# Review of a minibinder against ribosomal protein uL23

The target was the bacterial large ribosomal subunit protein uL23.

Target sequence: MRDPHDIIIRPLLTEKTYGMMQDKRYTFKVAVDANKYQIKDAVEKIFDVKVKQVNTMNMRGKVKRMGANVGRRPNWKKAIVTLTSDSKAIQFFEGM

Starting binder: PPLSERDRRLIEVIMDVAMAYIQYALRRGNKRRARRLFRLLIKAYRLYKGEPGEDVEDLLEELEEIDEDEDDEEAEAKKKNQ

Predicted structure:
């Protein structure tokens, strides 16, 4: 099993994802090759929480200028992790 | 105007996330990322204390940019070192 910190890269924090946190839904950037079960296991280990569900989305990297050429940032994977109703909230600093 | 309760809580989460990623960056020896994140943490703390400057939305945008830029830099560094 890979190090959970290599699976869960960072929380994604926007006004939208912040609003979802009150519904115990947390959004993360995760390893592109991670599946839902690896993500669930990693989140539970890192944050000591109970995960109900994981939804993943493959995200296309943004186009950017790279010197004389136009390039695109790497594709990445987004995961929305829903906790069980009896789980504690995620504390990002203490977990990571 | 004073910070709303929502903005105060959001700034607290921003600081929580920034501190977590400073530790992570330092463990991987990425001093540049840690320095950028530390600067963001200071900005967030100053806003939390009511000092004038950037707003919460600016802090969120900067956090996203740090993440995207440093992923690109890590990829370029690996190519350069090969």
């Amino acid at each position: 099993m890979r190090d959970p910190h290599d699976i869960i890269i960072r929380p994604l924090l926007t006004e939208k994802t912040y609003g979802m946190m009150q519904d115990k839904r947390y959004t993360f950037k995760v390893a592109v090759d991670a599946n839902k079960y690896q993500i669930k296991d990693a989140v539970e280990k890192i944050f000591d929480v109970k995960v109900k569900q994981v939804n993943t989305m493959n995200m296309r990297g943004k186009v950017k200028r790279m010197g004389a050429n136009v390039g695109r940032r790497p594709n990445w994977k987004k995961a929305i992790v829903t906790l069980t109703s009896d789980s504690k909230a995620i504390q990002f600093f203490e977990g990571m | 105007p004073p910070l709303s309760e929502r903005d105060r809580r959001l700034i607290e989460v921003i600081m929580d996330v920034a501190m977590a990623y400073i530790q992570y960056a330092l463990r991987r020896g990425n001093k540049r990322r840690a320095r950028r994140l530390f600067r963001l943490l200071i900005k967030a703390y100053r806003l939390y204390k009511g000092e004038p400057g950037e707003d919460v939305e600016d802090l969120l945008e900067e956090l996203e940019e740090i993440d995207e830029d440093e992923d690109d830099e890590e990829a370029e560094a690996k190519k350069k070192n090969q």

All structures and binding outcomes described here were predicted by computation, and none was measured.

## 1. p.Ile14Val

Ile14, in the binder's first helix, rested against target Leu13. Shortening it to valine was predicted to impair binding, and the starting design was kept. The variant could not be placed reliably on the target, so its contacts were unknown, but losing a methyl group may have loosened the hydrophobic packing.

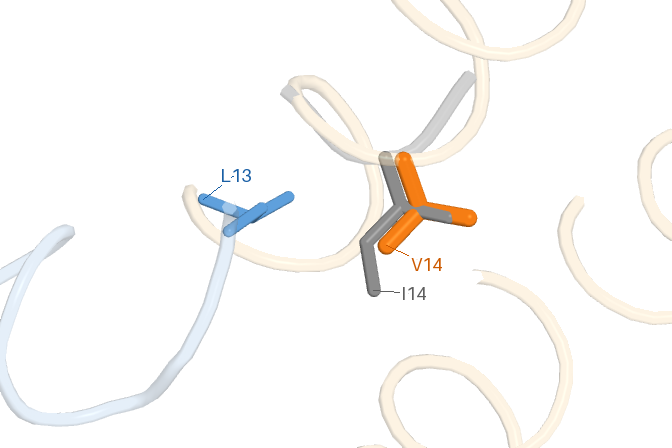
Close-up of p.Ile14Val laid onto the earlier design's pose, with the old side chain gray, the new one orange and target Leu13 blue. Here and below, any dashes link polar atoms that lie close in one sampled model; the discussion ignores those that don't recur across predictions.

## 2. p.Glu64Pro and p.Asp69Asn

In the binder's third helix, Glu64 formed a salt bridge with target Lys62, as Asp69 did with target Arg73. Together the mutations were predicted to impair binding severely, and both were dropped. No dependable bound structure emerged. Proline may have distorted the helix, and both mutations removed negative charge, but their effects could not be separated.

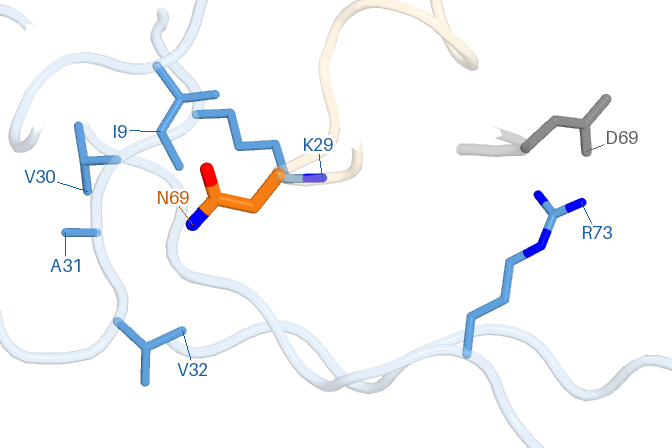
The p.Asp69Asn mutation laid onto the earlier design's pose, with target residues including Lys29 and Arg73.

## 3. p.Asp16Tyr and p.Asp67Trp

Binder Asp16 lay against target Phe92 and Phe93 and hydrogen-bonded to their backbone, while binder Asp67 paired with target Arg10. This variant was predicted to impair binding and was set aside. Its position on the target was uncertain. Either bulky aromatic could have disrupted a polar contact suited to a small carboxylate.

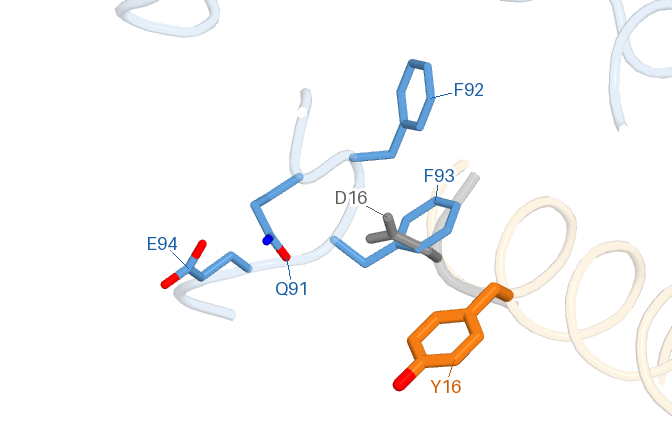
The p.Asp16Tyr mutation beside target Gln91, Phe92, Phe93 and Glu94.

## 4. p.Ala20Leu

Ala20, in the binder's first helix, touched target Phe92. Leucine left predicted binding essentially unchanged, so alanine stayed. The larger side chain met target Pro11 instead, which suggested an exchange of nonpolar contacts with no net benefit.

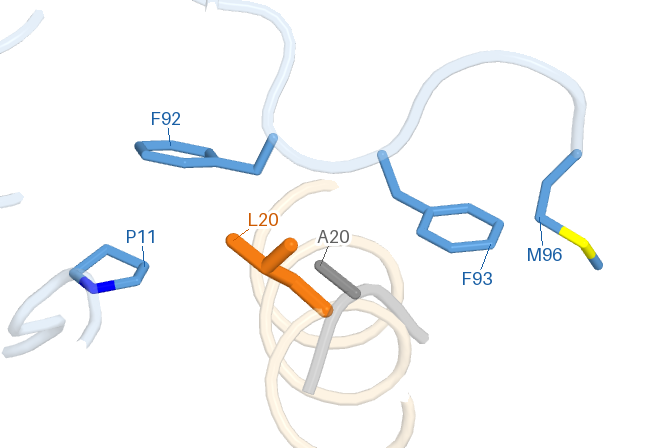
The p.Ala20Leu mutation among target Pro11, Phe92, Phe93 and Met96.

## 5. p.Arg6Leu

Arg6, early in the binder's first helix, only grazed target Glu15 and Tyr18. Leucine here was predicted to impair binding and was not retained. The model gave no trustworthy placement. Attraction between arginine and target Glu15 may have mattered more than the faint contact implied.

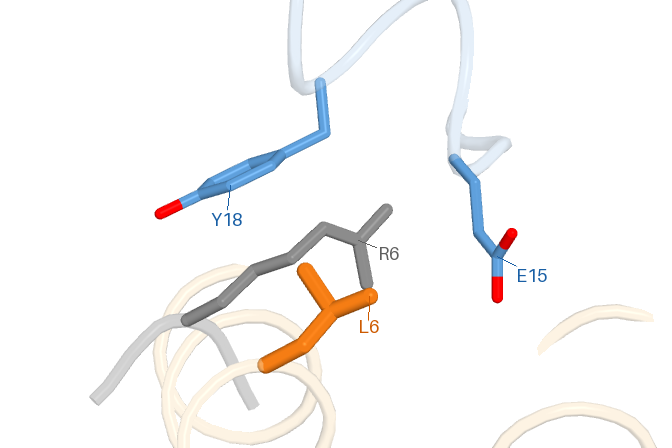
The p.Arg6Leu mutation near target Glu15 and Tyr18.

## 6. p.Arg6Asp and p.Leu60Ile

Binder Arg6 sat at the fringe of target Glu15 and Tyr18, and Leu60, in the binder's third helix, nestled against target Leu13, Thr14 and Glu15. The pair was predicted to impair binding, leaving the starting design in place. The bound arrangement was unresolved. Repulsion between aspartate and target Glu15, a poorer fit of β-branched isoleucine, or both could have been responsible.

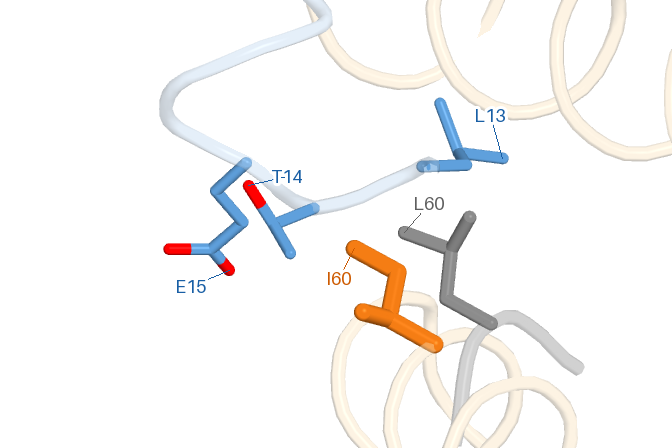
The p.Leu60Ile mutation with target Leu13, Thr14 and Glu15.

## 7. p.Asp67Gln

Asp67, in the binder's third helix, lay against target Arg10 and formed a salt bridge with it. Glutamine made little difference to predicted binding and was not adopted. It kept the packing without the charge pairing, so the salt bridge appeared dispensable in this background.

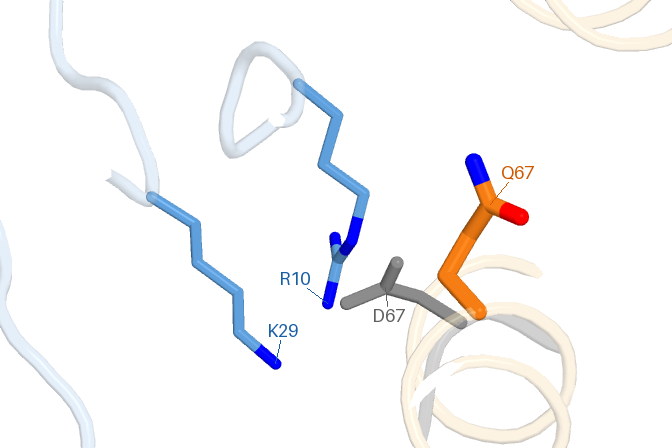
The p.Asp67Gln mutation with target Arg10 and Lys29.

## 8. p.Arg27Leu

Arg27, late in the binder's first helix, donated a hydrogen bond to the backbone of target Met96. Replacing it was predicted to impair binding, so arginine remained. No reliable complex was obtained. A leucine side chain cannot form that bond, which plausibly weakened the hold on the target's C-terminal end.

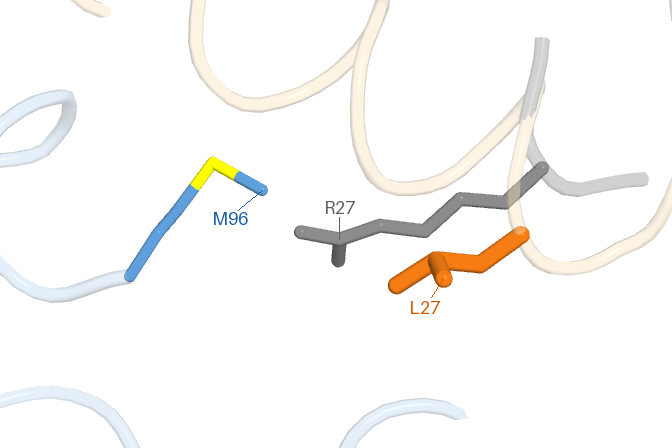
The p.Arg27Leu mutation beside target Met96.

## 9. p.Met19Leu and p.Glu57Lys

Met19, in the binder's first helix, leaned on target Phe93, while Glu57, in its third, sat near the similarly charged target Glu15. The combination was predicted to improve binding and became the best design so far. Leu19 still met target Phe93, and Lys57 had no consistent partner. Relief of charge repulsion was a plausible cause, as was a better fit of leucine against the ring, but neither mutation was tested alone.

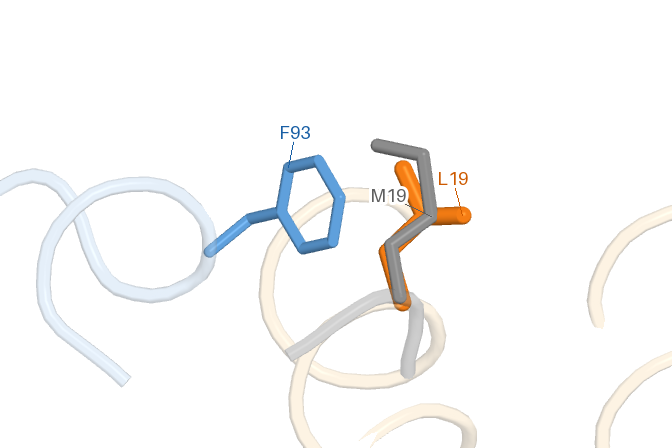
The p.Met19Leu mutation beside target Phe93.

## 10. p.Val17Ile

In the best design so far, Val17 of the first helix sat among target Pro11, Leu13 and Phe92. Isoleucine was predicted to improve binding and was carried forward. It kept the same partners, and its extra methyl group probably filled this hydrophobic patch more fully. Elsewhere, binder Tyr24 gained contact with target His5, and binder Ile14 lost contact with target Leu13.

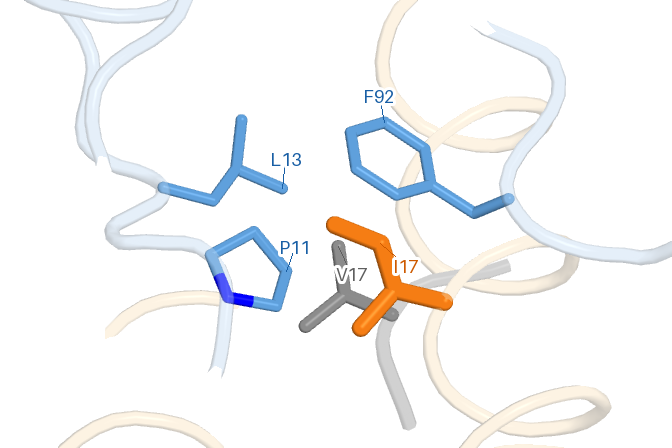
The p.Val17Ile mutation among target Pro11, Leu13 and Phe92.

## 11. p.Asp67Ser

Binder Asp67 still held target Arg10 through packing and a salt bridge. Serine was predicted to impair binding and was discarded. It touched Arg10 without pairing charges. Binder Tyr21 gained a hydrogen bond to the backbone of target Pro11, but binder Ala20, Tyr24 and Arg28 parted from target Phe92, His5 and Asp6, respectively. In this background, the charge at position 67 may have helped seat the wider interface.

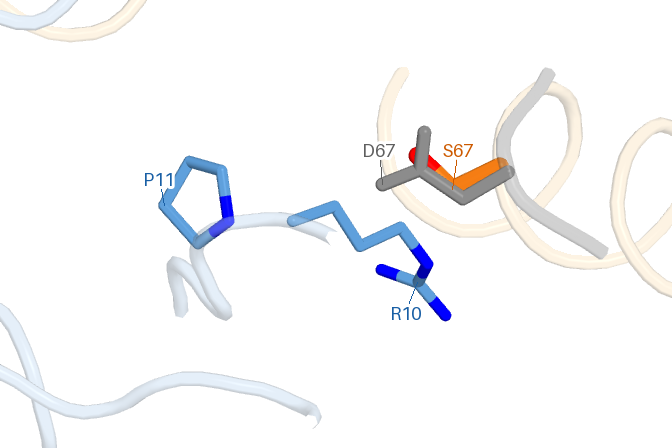
The p.Asp67Ser mutation with target Arg10 and Pro11.

## 12. p.Arg33Asp

Arg33, in the binder's second helix, made only glancing contact with target Arg10. Reversing its charge was predicted to impair binding greatly, and arginine was kept. Asp33 found no lasting partner. Binder Tyr24 and Arg28 lost target His5 and Asp6, while binder Leu10, Ile14 and Tyr21 gained interactions with target Tyr18, Leu13 and Pro11, respectively. These shifts did not explain so large an effect.

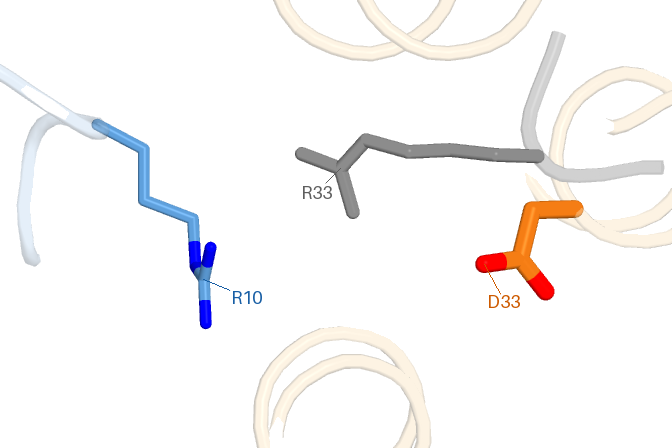
The p.Arg33Asp mutation near target Arg10.

## 13. p.Asp67Gln

Binder Asp67, salt-bridged to target Arg10, was again changed to glutamine, now alongside binder Ile17, Leu19 and Lys57. The mutation was predicted to impair binding and was left out. Gln67 lay against Arg10 and hydrogen-bonded to it. Binder Gln23 gained a bond to the backbone of target Met96, while binder Arg28 lost its salt bridge with target Asp6. Compared with variant 7, this suggested that the value of the negative charge depended on the surrounding sequence.

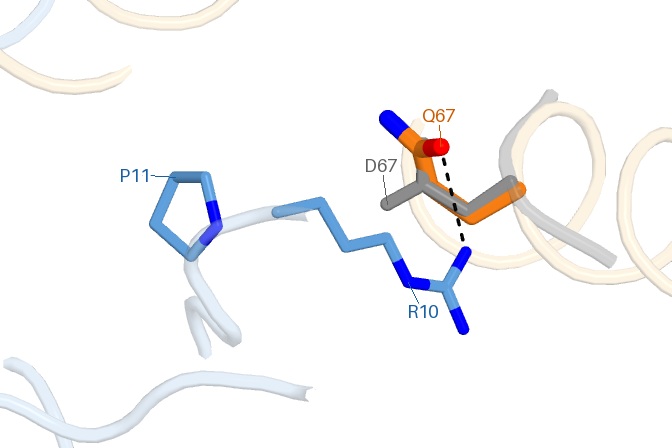
The p.Asp67Gln mutation with target Arg10 and Pro11.

## 14. p.Tyr24Arg

Tyr24, in the binder's first helix, rested on target His5. Arginine was predicted to improve binding, making this variant the best design so far. Arg24 hydrogen-bonded to the backbone of target Ile9, and binder Arg27 regained its bond to the backbone of target Met96. Long, flexible donors probably suited these backbone carbonyls. The salt bridge from binder Arg28 to target Asp6 disappeared here too, so it seemed inessential.

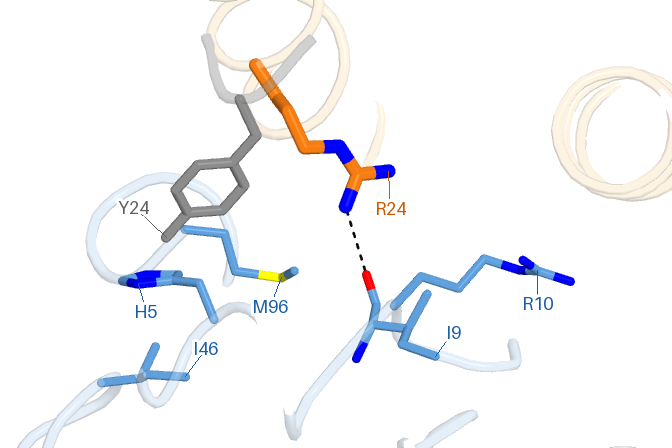
The p.Tyr24Arg mutation among target His5, Ile9, Arg10, Ile46 and Met96.

## 15. p.Asp72Thr

Asp72, in the binder's third helix, lay against target Lys64 and formed salt bridges with it and target Arg73. Threonine was predicted to impair binding sharply and was rejected. It offered only a hydrogen bond to Arg73. Binder Ile14 returned to target Leu13 and the backbone of binder Glu68 bonded to target Arg73, but binder Arg33 approached the likewise positive target Arg10. A neutral hydroxyl was probably a poor substitute for a carboxylate at this basic patch.

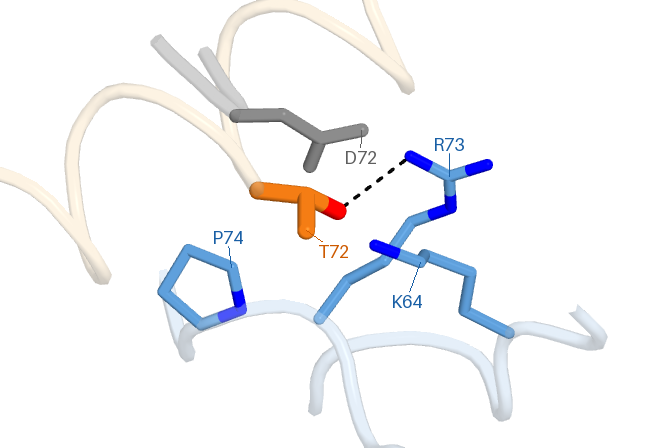
The p.Asp72Thr mutation with target Lys64, Arg73 and Pro74.

## 16. p.Leu10Ser

Leu10, in the binder's first helix, was tucked against target Leu13 and Tyr18. The change to serine was predicted to impair binding severely, and leucine stayed. The variant had no well-defined position on the target. A small polar side chain probably left this hydrophobic surface poorly covered.

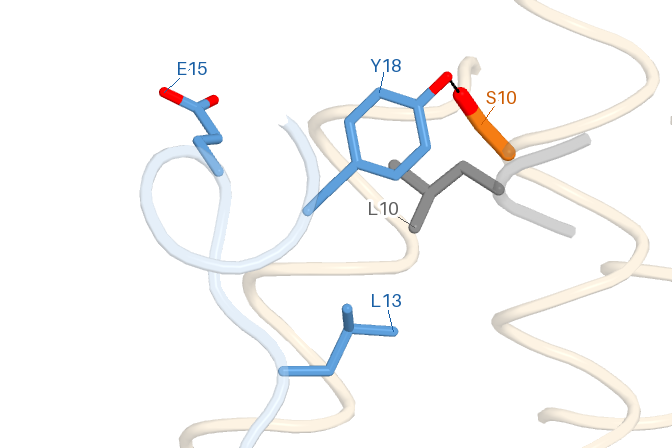
The p.Leu10Ser mutation near target Leu13, Glu15 and Tyr18.

## The final design and what the predictions favored

The best design overall was variant 14, which carried p.Val17Ile, p.Met19Leu, p.Tyr24Arg and p.Glu57Lys. Together these were predicted to improve binding greatly over the start, and the interface was modelled with confidence.

Final binder: PPLSERDRRLIEVIMDIALAYIQRALRRGNKRRARRLFRLLIKAYRLYKGEPGEDVKDLLEELEEIDEDEDDEEAEAKKKNQ

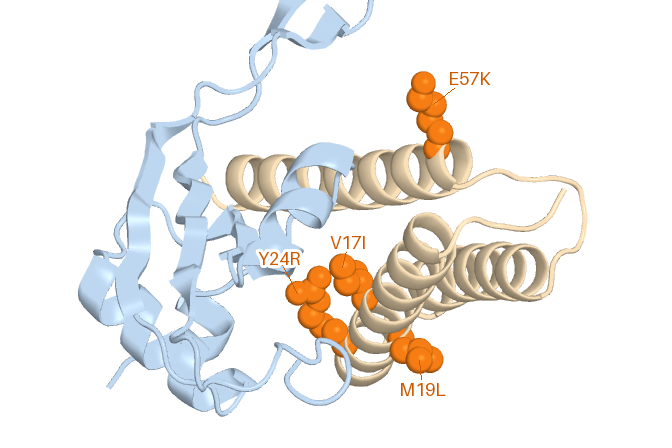
The whole final complex, with the target pale blue, the binder pale orange and the side chains that differ from the start as orange spheres.

The predictions favored a hydrophobic face on the binder's first helix. Leu10, Val13 and Ile17 covered the surface formed by target Pro11, Leu13, Tyr18, Met21 and Phe92, with isoleucine preferred to valine at binder positions 14 and 17. Binder Leu19 met target Phe93, and Leu60 and Leu63 of the third helix added packing on target Leu13.

Around that face, they favored side chains able to hydrogen-bond to the target's backbone: binder Asp16 to Phe92 and Phe93, binder Arg24 to Ile9, and binder Arg27 to Met96. They also favored an acidic stretch on the third helix, where Glu64, Asp67, Glu68, Asp71 and Asp72 faced target Arg10, Lys29, Lys62, Lys64 and Arg73. Single mutations supported keeping binder Asp72 and, in the improved background, Asp67.

The predictions argued against shrinking the hydrophobic residues at binder positions 10 and 14, neutralizing those aspartates, or replacing binder Arg6 or Arg27 with leucine or Arg33 with aspartate. Proline within the third helix and acidic residues near target Glu15 also looked unfavorable, although that evidence came only from paired mutations.